A helical surface that mixes exposed leucine, methionine and phenylalanine with polar and charged side chains poses an awkward problem: a binder must cover the greasy groups without leaving their neighbours cut off from both water and a partner. Here the surface belonged to the DNA/RNA-binding protein Alba from archaeon HR01, and the binder was a nanobody. All structures and binding outcomes were computed predictions, not measurements.

Target sequence: MSEDSVVLIGRKPTMNYVLATTLPLAEGKKVVLKARGRAITKAVDVVEVVRRRFVQNLQVEKISIGTEEGRTGNDGRTRNVSTIEIVVSQPKTSKK

Starting nanobody: EVQLVESGGGLVQAGGSLRLSCVASGITLSDRLMAWYRQPPGNERDWVATIYEDTQETADSVKGRFTVSRDNAKNTLYLQMNSLEPEDTATYYCWDLKGGIWGQGTLVTVSS

Backbone model:
Amino acid sequence: MSEDSVVLIGRKPTMNYVLATTLPLAEGKKVVLKARGRAITKAVDVVEVVRRRFVQNLQVEKISIGTEEGRTGNDGRTRNVSTIEIVVSQPKTSKK
Amino acid sequence: EVQLVESGGGLVQAGGSLRLSCVASGITLSDRLMAWYRQPPGNERDWVATIYEDTQETADSVKGRFTVSRDNAKNTLYLQMNSLEPEDTATYYCWDLKGGIWGQGTLVTVSS
């Protein structure tokens, strides 16, 4: 059983990803938020909303940035995209 | 102080539908992050769905089949379960994030 939960940030509203992140954190799991390109800002927003509204002791364990080379399109161009991975957790508690 | 009571479980044939209810007291559901979880026999509780205000998310395993809603006037949370499969057999719980409170659970058994 995987101990991490992965949230891929896409086109849904920010709150959808906030909900998808909050519950695994409350269960004591680590959550890895992954985002590409323009979604990177949303990934940061998601983490901050979770921290401010739902999981005040959220820890940012790791932030990794990178580049993903895009697929060559029909026009023959390769498009590179910036990436981010944000690993978050909640320090262990017994409040459950 | 806070109490959550689930109901609506029972025996249902595969392909069928059920609607579970969770009646809350001691809190007002309209401003809470609420969730449904399920615990299959002999297994750990698994997240099913979450609702906050007008936004909901559901687990991939039930996406398109389960929908969460609530009736603020009755202070009740619902889980509409359609196209039920034997793998959905579990005790279903509602959960209040802020209070950290679980209900007692309602058993759903899906037979083939």

Numbering ran sequentially along each chain, not by an antibody scheme. At the start, the nanobody's L33 in CDR1, T50, Y52 and T55 in CDR2, and W95 and L97 in CDR3 covered a patch built around target M15, L19, T22, L23 and F54. In the framework, W47 touched target L23 and Y37 hydrogen-bonded to target E27. A script chose the nanobody mutations, and each variant was made from, and compared with, the best design so far, called the template.

## Variant 1: positions 52, 54 and 57

Y52->F, D54->E and E57->L together were predicted to improve binding. Binder F52 kept the tyrosine's contacts with target M15, L19 and F54 and also reached target R53. Binder L57 gave up the glutamate's salt bridge to target K12 and hydrogen bond to target N16, lying instead against target L19 and A20. Binder position 54 had no lasting contact either way.

Elsewhere, binder E53 gained a salt bridge to target R53, while binder L33, A35 and Y37 lost contact with target L23. A better nonpolar match around target L19 may explain the gain, though no single mutation could be credited. This variant became the template.

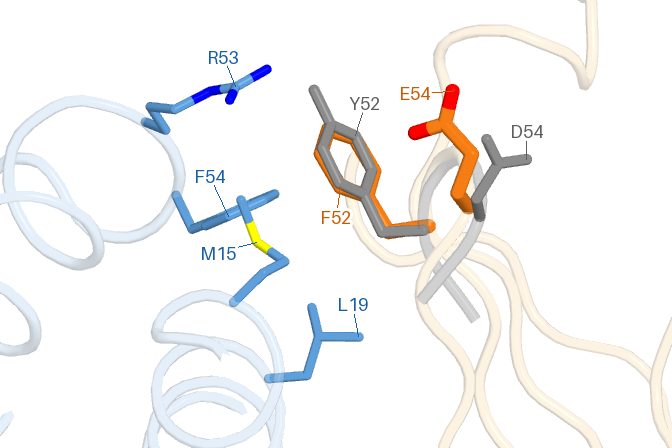
Y52->F and D54->E, with old side chains in gray, new ones in orange, and target M15, L19, R53 and F54 in blue. The close-ups each come from a single predicted structure, whose polar contacts are dashed; the text counts only contacts that most of the models share.

## Variant 2: position 53

E53->Y was predicted to be very harmful. The glutamate had paired with target R53, and with tyrosine the nanobody could no longer be placed reliably. Either the lost charge or the added ring might have been responsible.

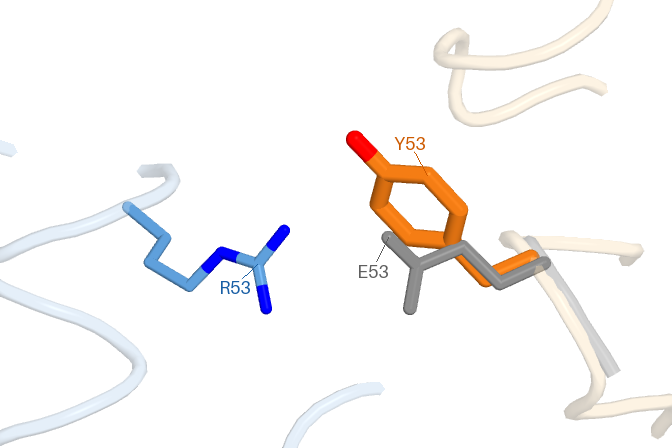
E53->Y overlaid on the template's pose, beside target R53.

## Variant 3: position 53

E53->Q was predicted to be harmless, though no better, so the template kept glutamate. The salt bridge to target R53 disappeared, while binder Y37, W95 and L97 gained packing against target E27, A26 and T22, respectively. Glutamine is a neutral near-copy of glutamate, so lost charge alone seemed unlikely to explain the tyrosine result.

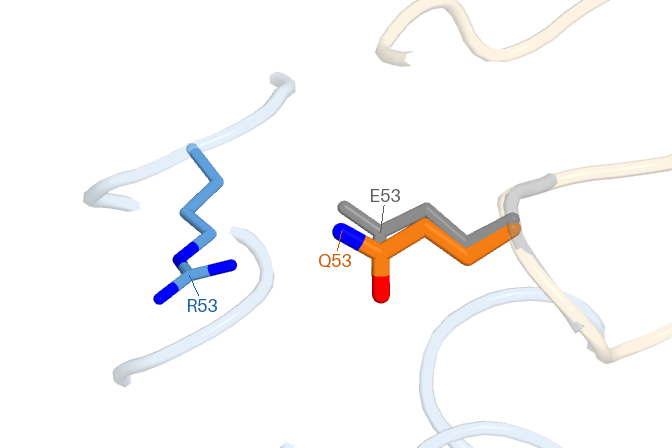
E53->Q with target R53.

## Variant 4: position 33

The predicted effect of L33->E was strongly negative. Leucine had nestled against target L19, T22 and F54, and no convincing complex emerged with glutamate. Burying a carboxylate among those side chains would probably strip away its water without supplying a countercharge.

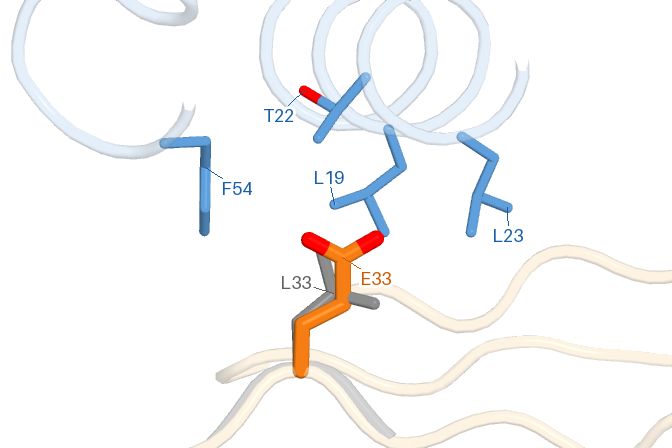
L33->E on the template's pose, with target L19, T22, L23 and F54.

## Variant 5: positions 55 and 57

T55->E with L57->I was predicted to be tolerated, without a gain, and was not carried forward. Binder E55 kept the threonine's contacts with target M15, N16 and L19 and added a hydrogen bond to that asparagine. Isoleucine covered target L19 and A20 as leucine had. A charge could apparently be accommodated where it found a polar partner.

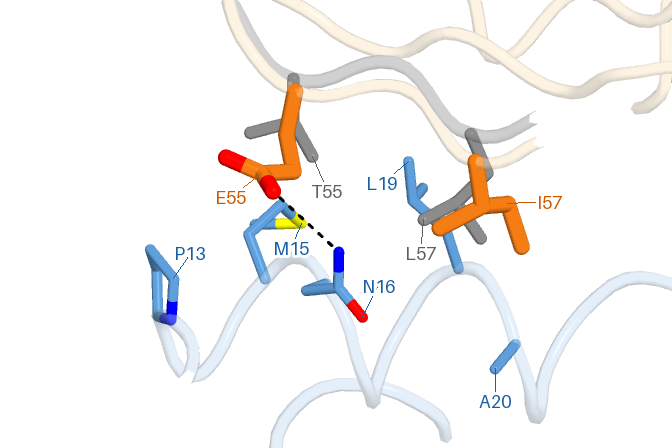
T55->E and L57->I with target P13, M15, N16, L19 and A20.

## Variant 6: position 53

E53->F was predicted to impair binding severely. The glutamate's salt bridge to target R53 was no longer possible, and no reliable arrangement was found. Since glutamine had been tolerated and both aromatics had not, ring bulk or hydrophobicity was the likelier cause.

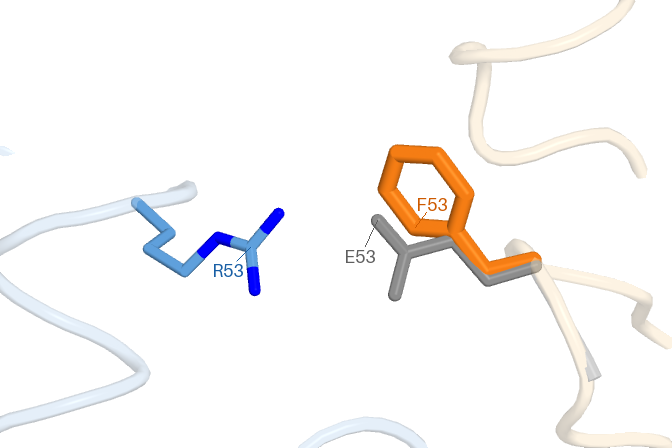
E53->F superimposed on the template's pose, near target R53.

## Variant 7: positions 50, 52 and 57

T50->E, F52->L and L57->K were predicted to be highly damaging as a group. In the template, binder T50 had touched target L23, binder F52 had spanned target M15, L19, R53 and F54, and binder L57 had covered target L19 and A20. The variant's placement was uncertain. Bringing charges to nonpolar contacts while removing a ring offered several plausible causes.

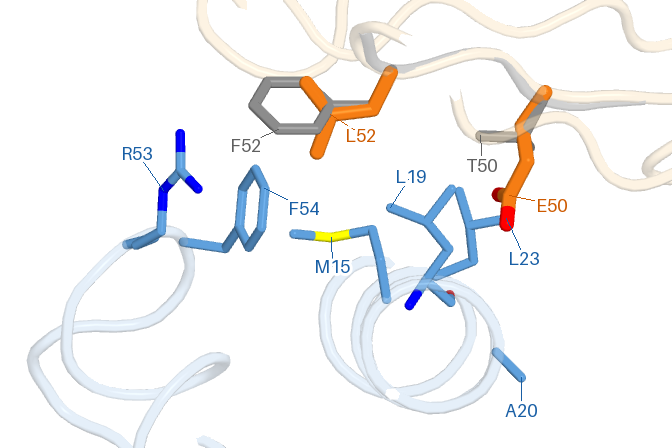
F52->L and T50->E on the template's pose, with target M15, L19, A20, L23, R53 and F54.

## Variant 8: positions 50, 52 and 57

For T50->N, F52->N and L57->V, the predicted effect was strongly negative. No dependable interface replaced the old contacts around target L19 and L23. No charge had been added, which suggested that making these positions smaller or more polar was enough to undermine the fit.

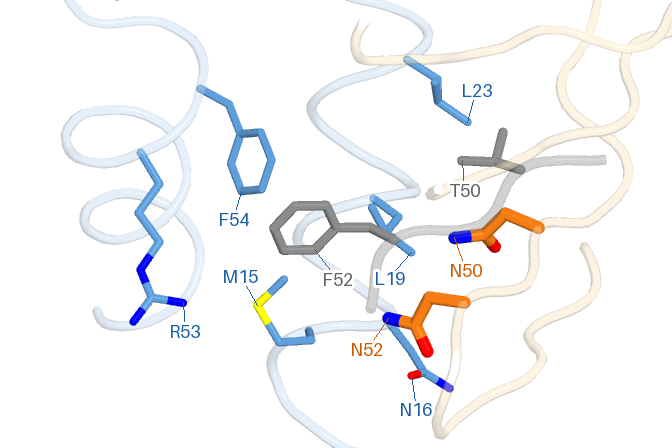
F52->N and T50->N with target M15, N16, L19, L23, R53 and F54.

## Variant 9: positions 50 and 97

Pairing T50->Y with L97->N was predicted to be very harmful. The old side chains had rested on target L23 and F54, respectively, and the new ones could not be located with confidence. Tyrosine may have crowded the threonine's space, or asparagine may have made a poor cover for the target's ring.

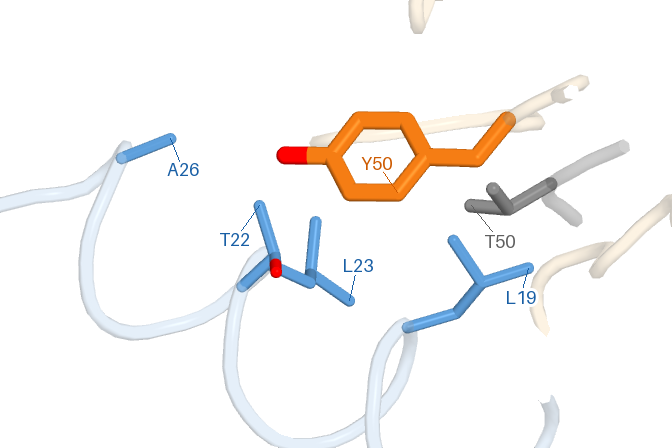
T50->Y with target L19, T22, L23 and A26.

## Variant 10: position 57

L57->F alone was predicted to impair binding greatly. Leucine had fitted against target L19 and A20, whereas phenylalanine yielded no trustworthy complex. With isoleucine accepted in variant 5, this position seemed to suit a branched aliphatic side chain better than a larger, flat ring.

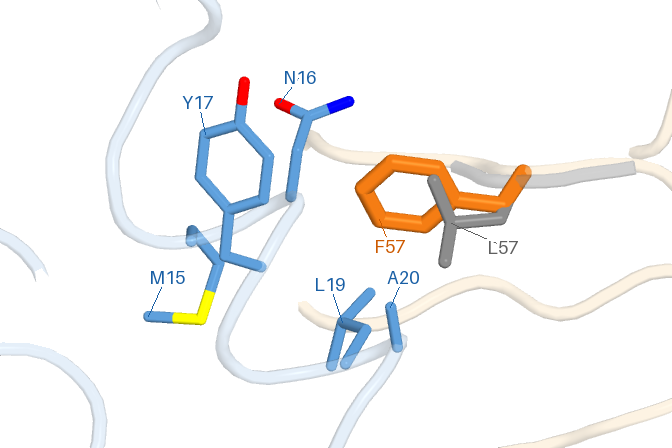
L57->F overlaid on the template's pose, with target M15, N16, Y17, L19 and A20.

## Variant 11: position 52

F52->D was predicted to be severely damaging. The ring had lain across target M15, L19, R53 and F54, and with aspartate the nanobody's position was unresolved. The nearby arginine apparently could not compensate for a short, charged group facing a mostly hydrophobic cluster.

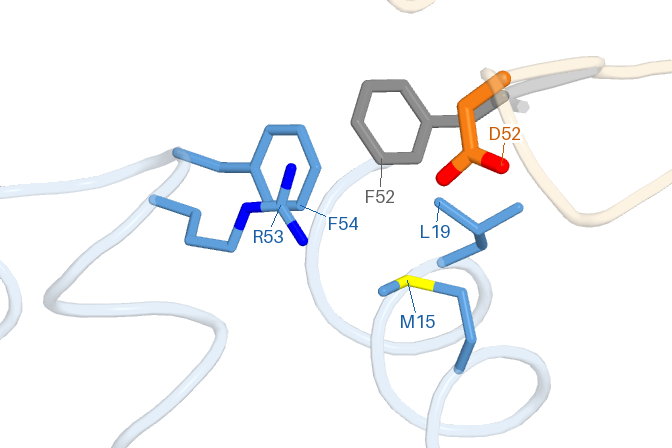
F52->D on the template's pose, among target M15, L19, R53 and F54.

## Variant 12: positions 53, 55 and 95

E53->W, T55->V and W95->Q had a large negative predicted effect. They replaced the partner of target R53, a threonine against target M15, N16 and L19, and a tryptophan that only grazed target L23 and A26. No clear docking remained. An aromatic at binder position 53 was again suspect, although the other mutations could have contributed.

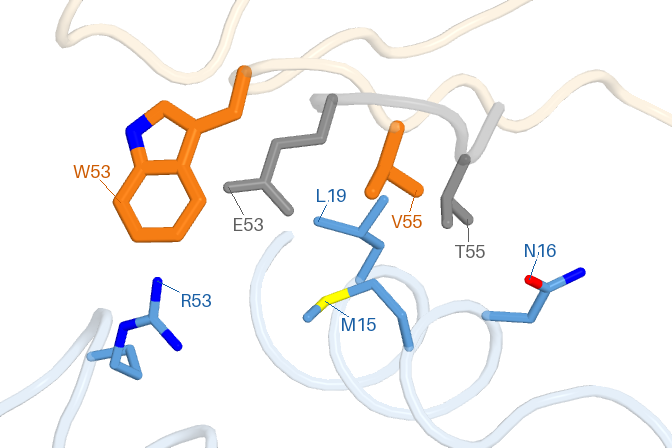
T55->V and E53->W with target M15, N16, L19 and R53.

## Variant 13: positions 52, 56 and 97

F52->L, Q56->N and L97->I were predicted to be very harmful together. Binder F52 and L97 had both contacted target F54, while binder Q56 had merely brushed target N16. Although each mutation looked conservative, the new interface was too uncertain to read. Losing the broad ring, as in variant 7, was a plausible but unisolated cause.

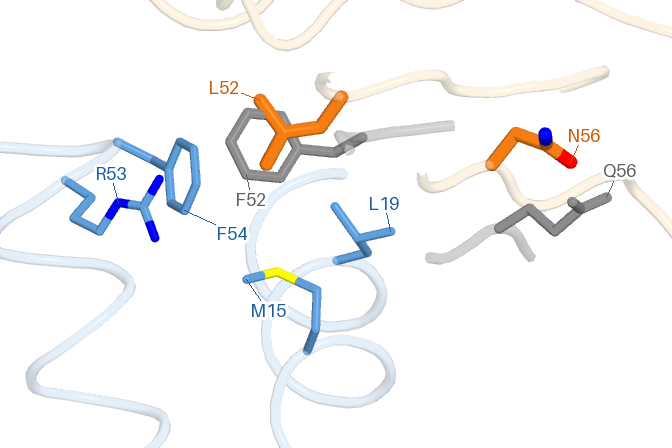
F52->L and Q56->N with target M15, L19, R53 and F54.

## Variant 14: positions 50, 53 and 57

The combination of T50->D, E53->D and L57->F was predicted to impair binding sharply. The original residues had engaged target L23, R53, L19 and A20, and their replacements gave no credible complex. L57->F had already been damaging alone, so little could be inferred about either aspartate.

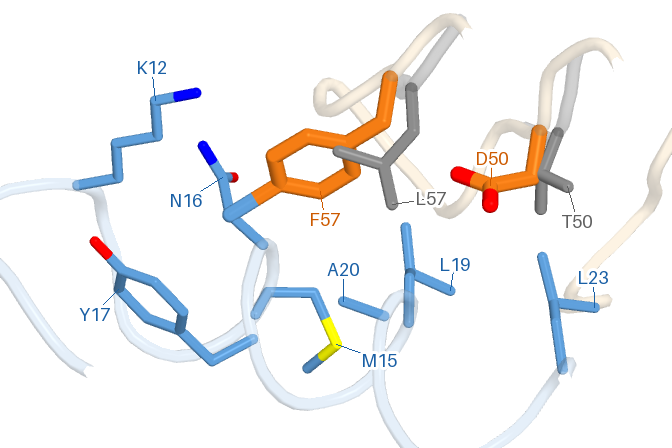
L57->F and T50->D with target residues including N16, L19, A20 and L23.

## Variant 15: positions 34 and 99

M34->L with G99->D was predicted to be advantageous, and both entered the template. Neither position touched the target consistently before or after, so the contacts did not explain the gain. An effect on the nanobody's own packing or CDR3 shape was possible.

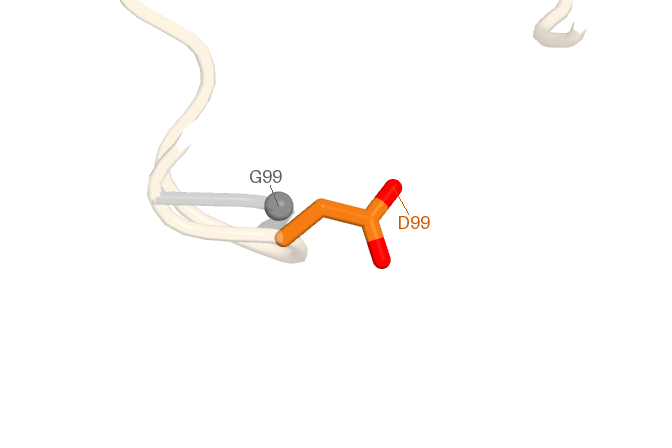
G99->D, with no target residue near enough to draw.

## Variant 16: position 97

L97->H was predicted to be helpful. Leucine had leaned on target F54; histidine kept that contact and added target T22, while binder L57 gained contact with target N16. A flat, partly polar ring may suit a spot shared by a phenyl group and a threonine. This variant became the template.

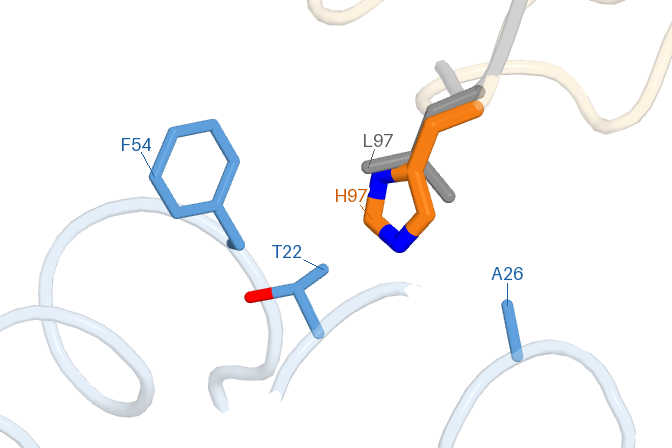
L97->H with target T22, A26 and F54.

## Variant 17: positions 52, 55 and 97

F52->Y, T55->H and H97->T were predicted to be highly damaging and were not kept. Binder Y52 no longer reached target R53, binder H55 held target M15 but lost N16 and L19, and binder T97 traded target T22 and F54 for A26. New packing of binder L33 against target L23, and of binder Y37 and W95 against target E27, apparently did not make up for the thinner coverage of target L19 and F54.

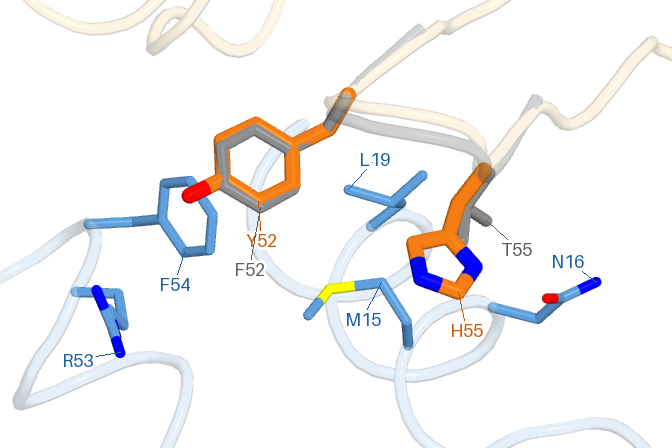
F52->Y and T55->H with target M15, N16, L19, R53 and F54.

## Variant 18: positions 31, 56 and 98

The predicted effect of D31->G, Q56->T and K98->R was strongly negative, leaving the template unchanged. Binder positions 31 and 98 had no persistent contacts in either design, and position 56 still only skimmed target N16. Binder L57 lost its contact with that asparagine, but this hardly explained so large a decline.

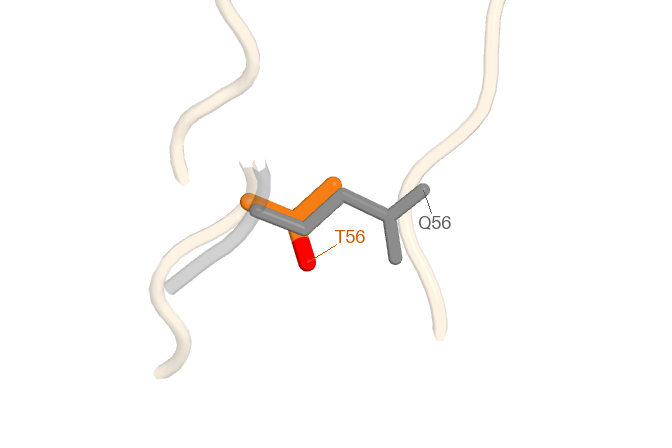
Q56->T, with no target residue close enough to show.

## The resulting design and what the target favored

Variant 16 was the best overall, carrying M34->L, Y52->F, D54->E, E57->L, L97->H and G99->D. It was predicted to be far better than the starting nanobody, although its interface was modelled with only moderate confidence.

Final sequence: EVQLVESGGGLVQAGGSLRLSCVASGITLSDRLLAWYRQPPGNERDWVATIFEETQLTADSVKGRFTVSRDNAKNTLYLQMNSLEPEDTATYYCWDHKDGIWGQGTLVTVSS

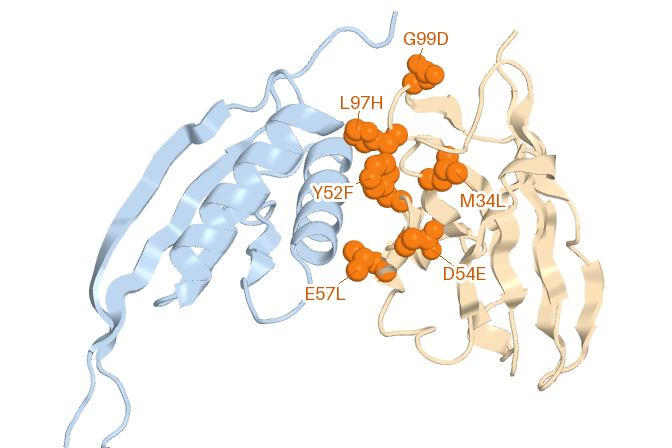
The whole final complex, with the target in pale blue, the binder in pale orange and the side chains that differ from the start as orange spheres.

The predictions favored a closely fitted, largely nonpolar cover over target M15, L19 and F54. On the binder, that meant leucine at 33, phenylalanine at 52, and leucine or isoleucine at 57, with histidine preferred to leucine at 97, against target T22 and F54. A small, uncharged threonine at binder position 50 joined framework W47 on target L23, though it was only ever replaced alongside other mutations.

Polar groups suited places with polar partners: binder Y37 beside target E27, threonine or glutamate at binder position 55 beside target N16, and glutamate at binder position 53 beside target R53, where glutamine served as well without the salt bridge. The predictions argued most directly against acidic side chains at binder positions 33 and 52 and aromatic rings at 53 and 57. Less certainly, from combined mutations, they also disfavored shrinking the binder's F52 or adding bulk or charge at its position 50.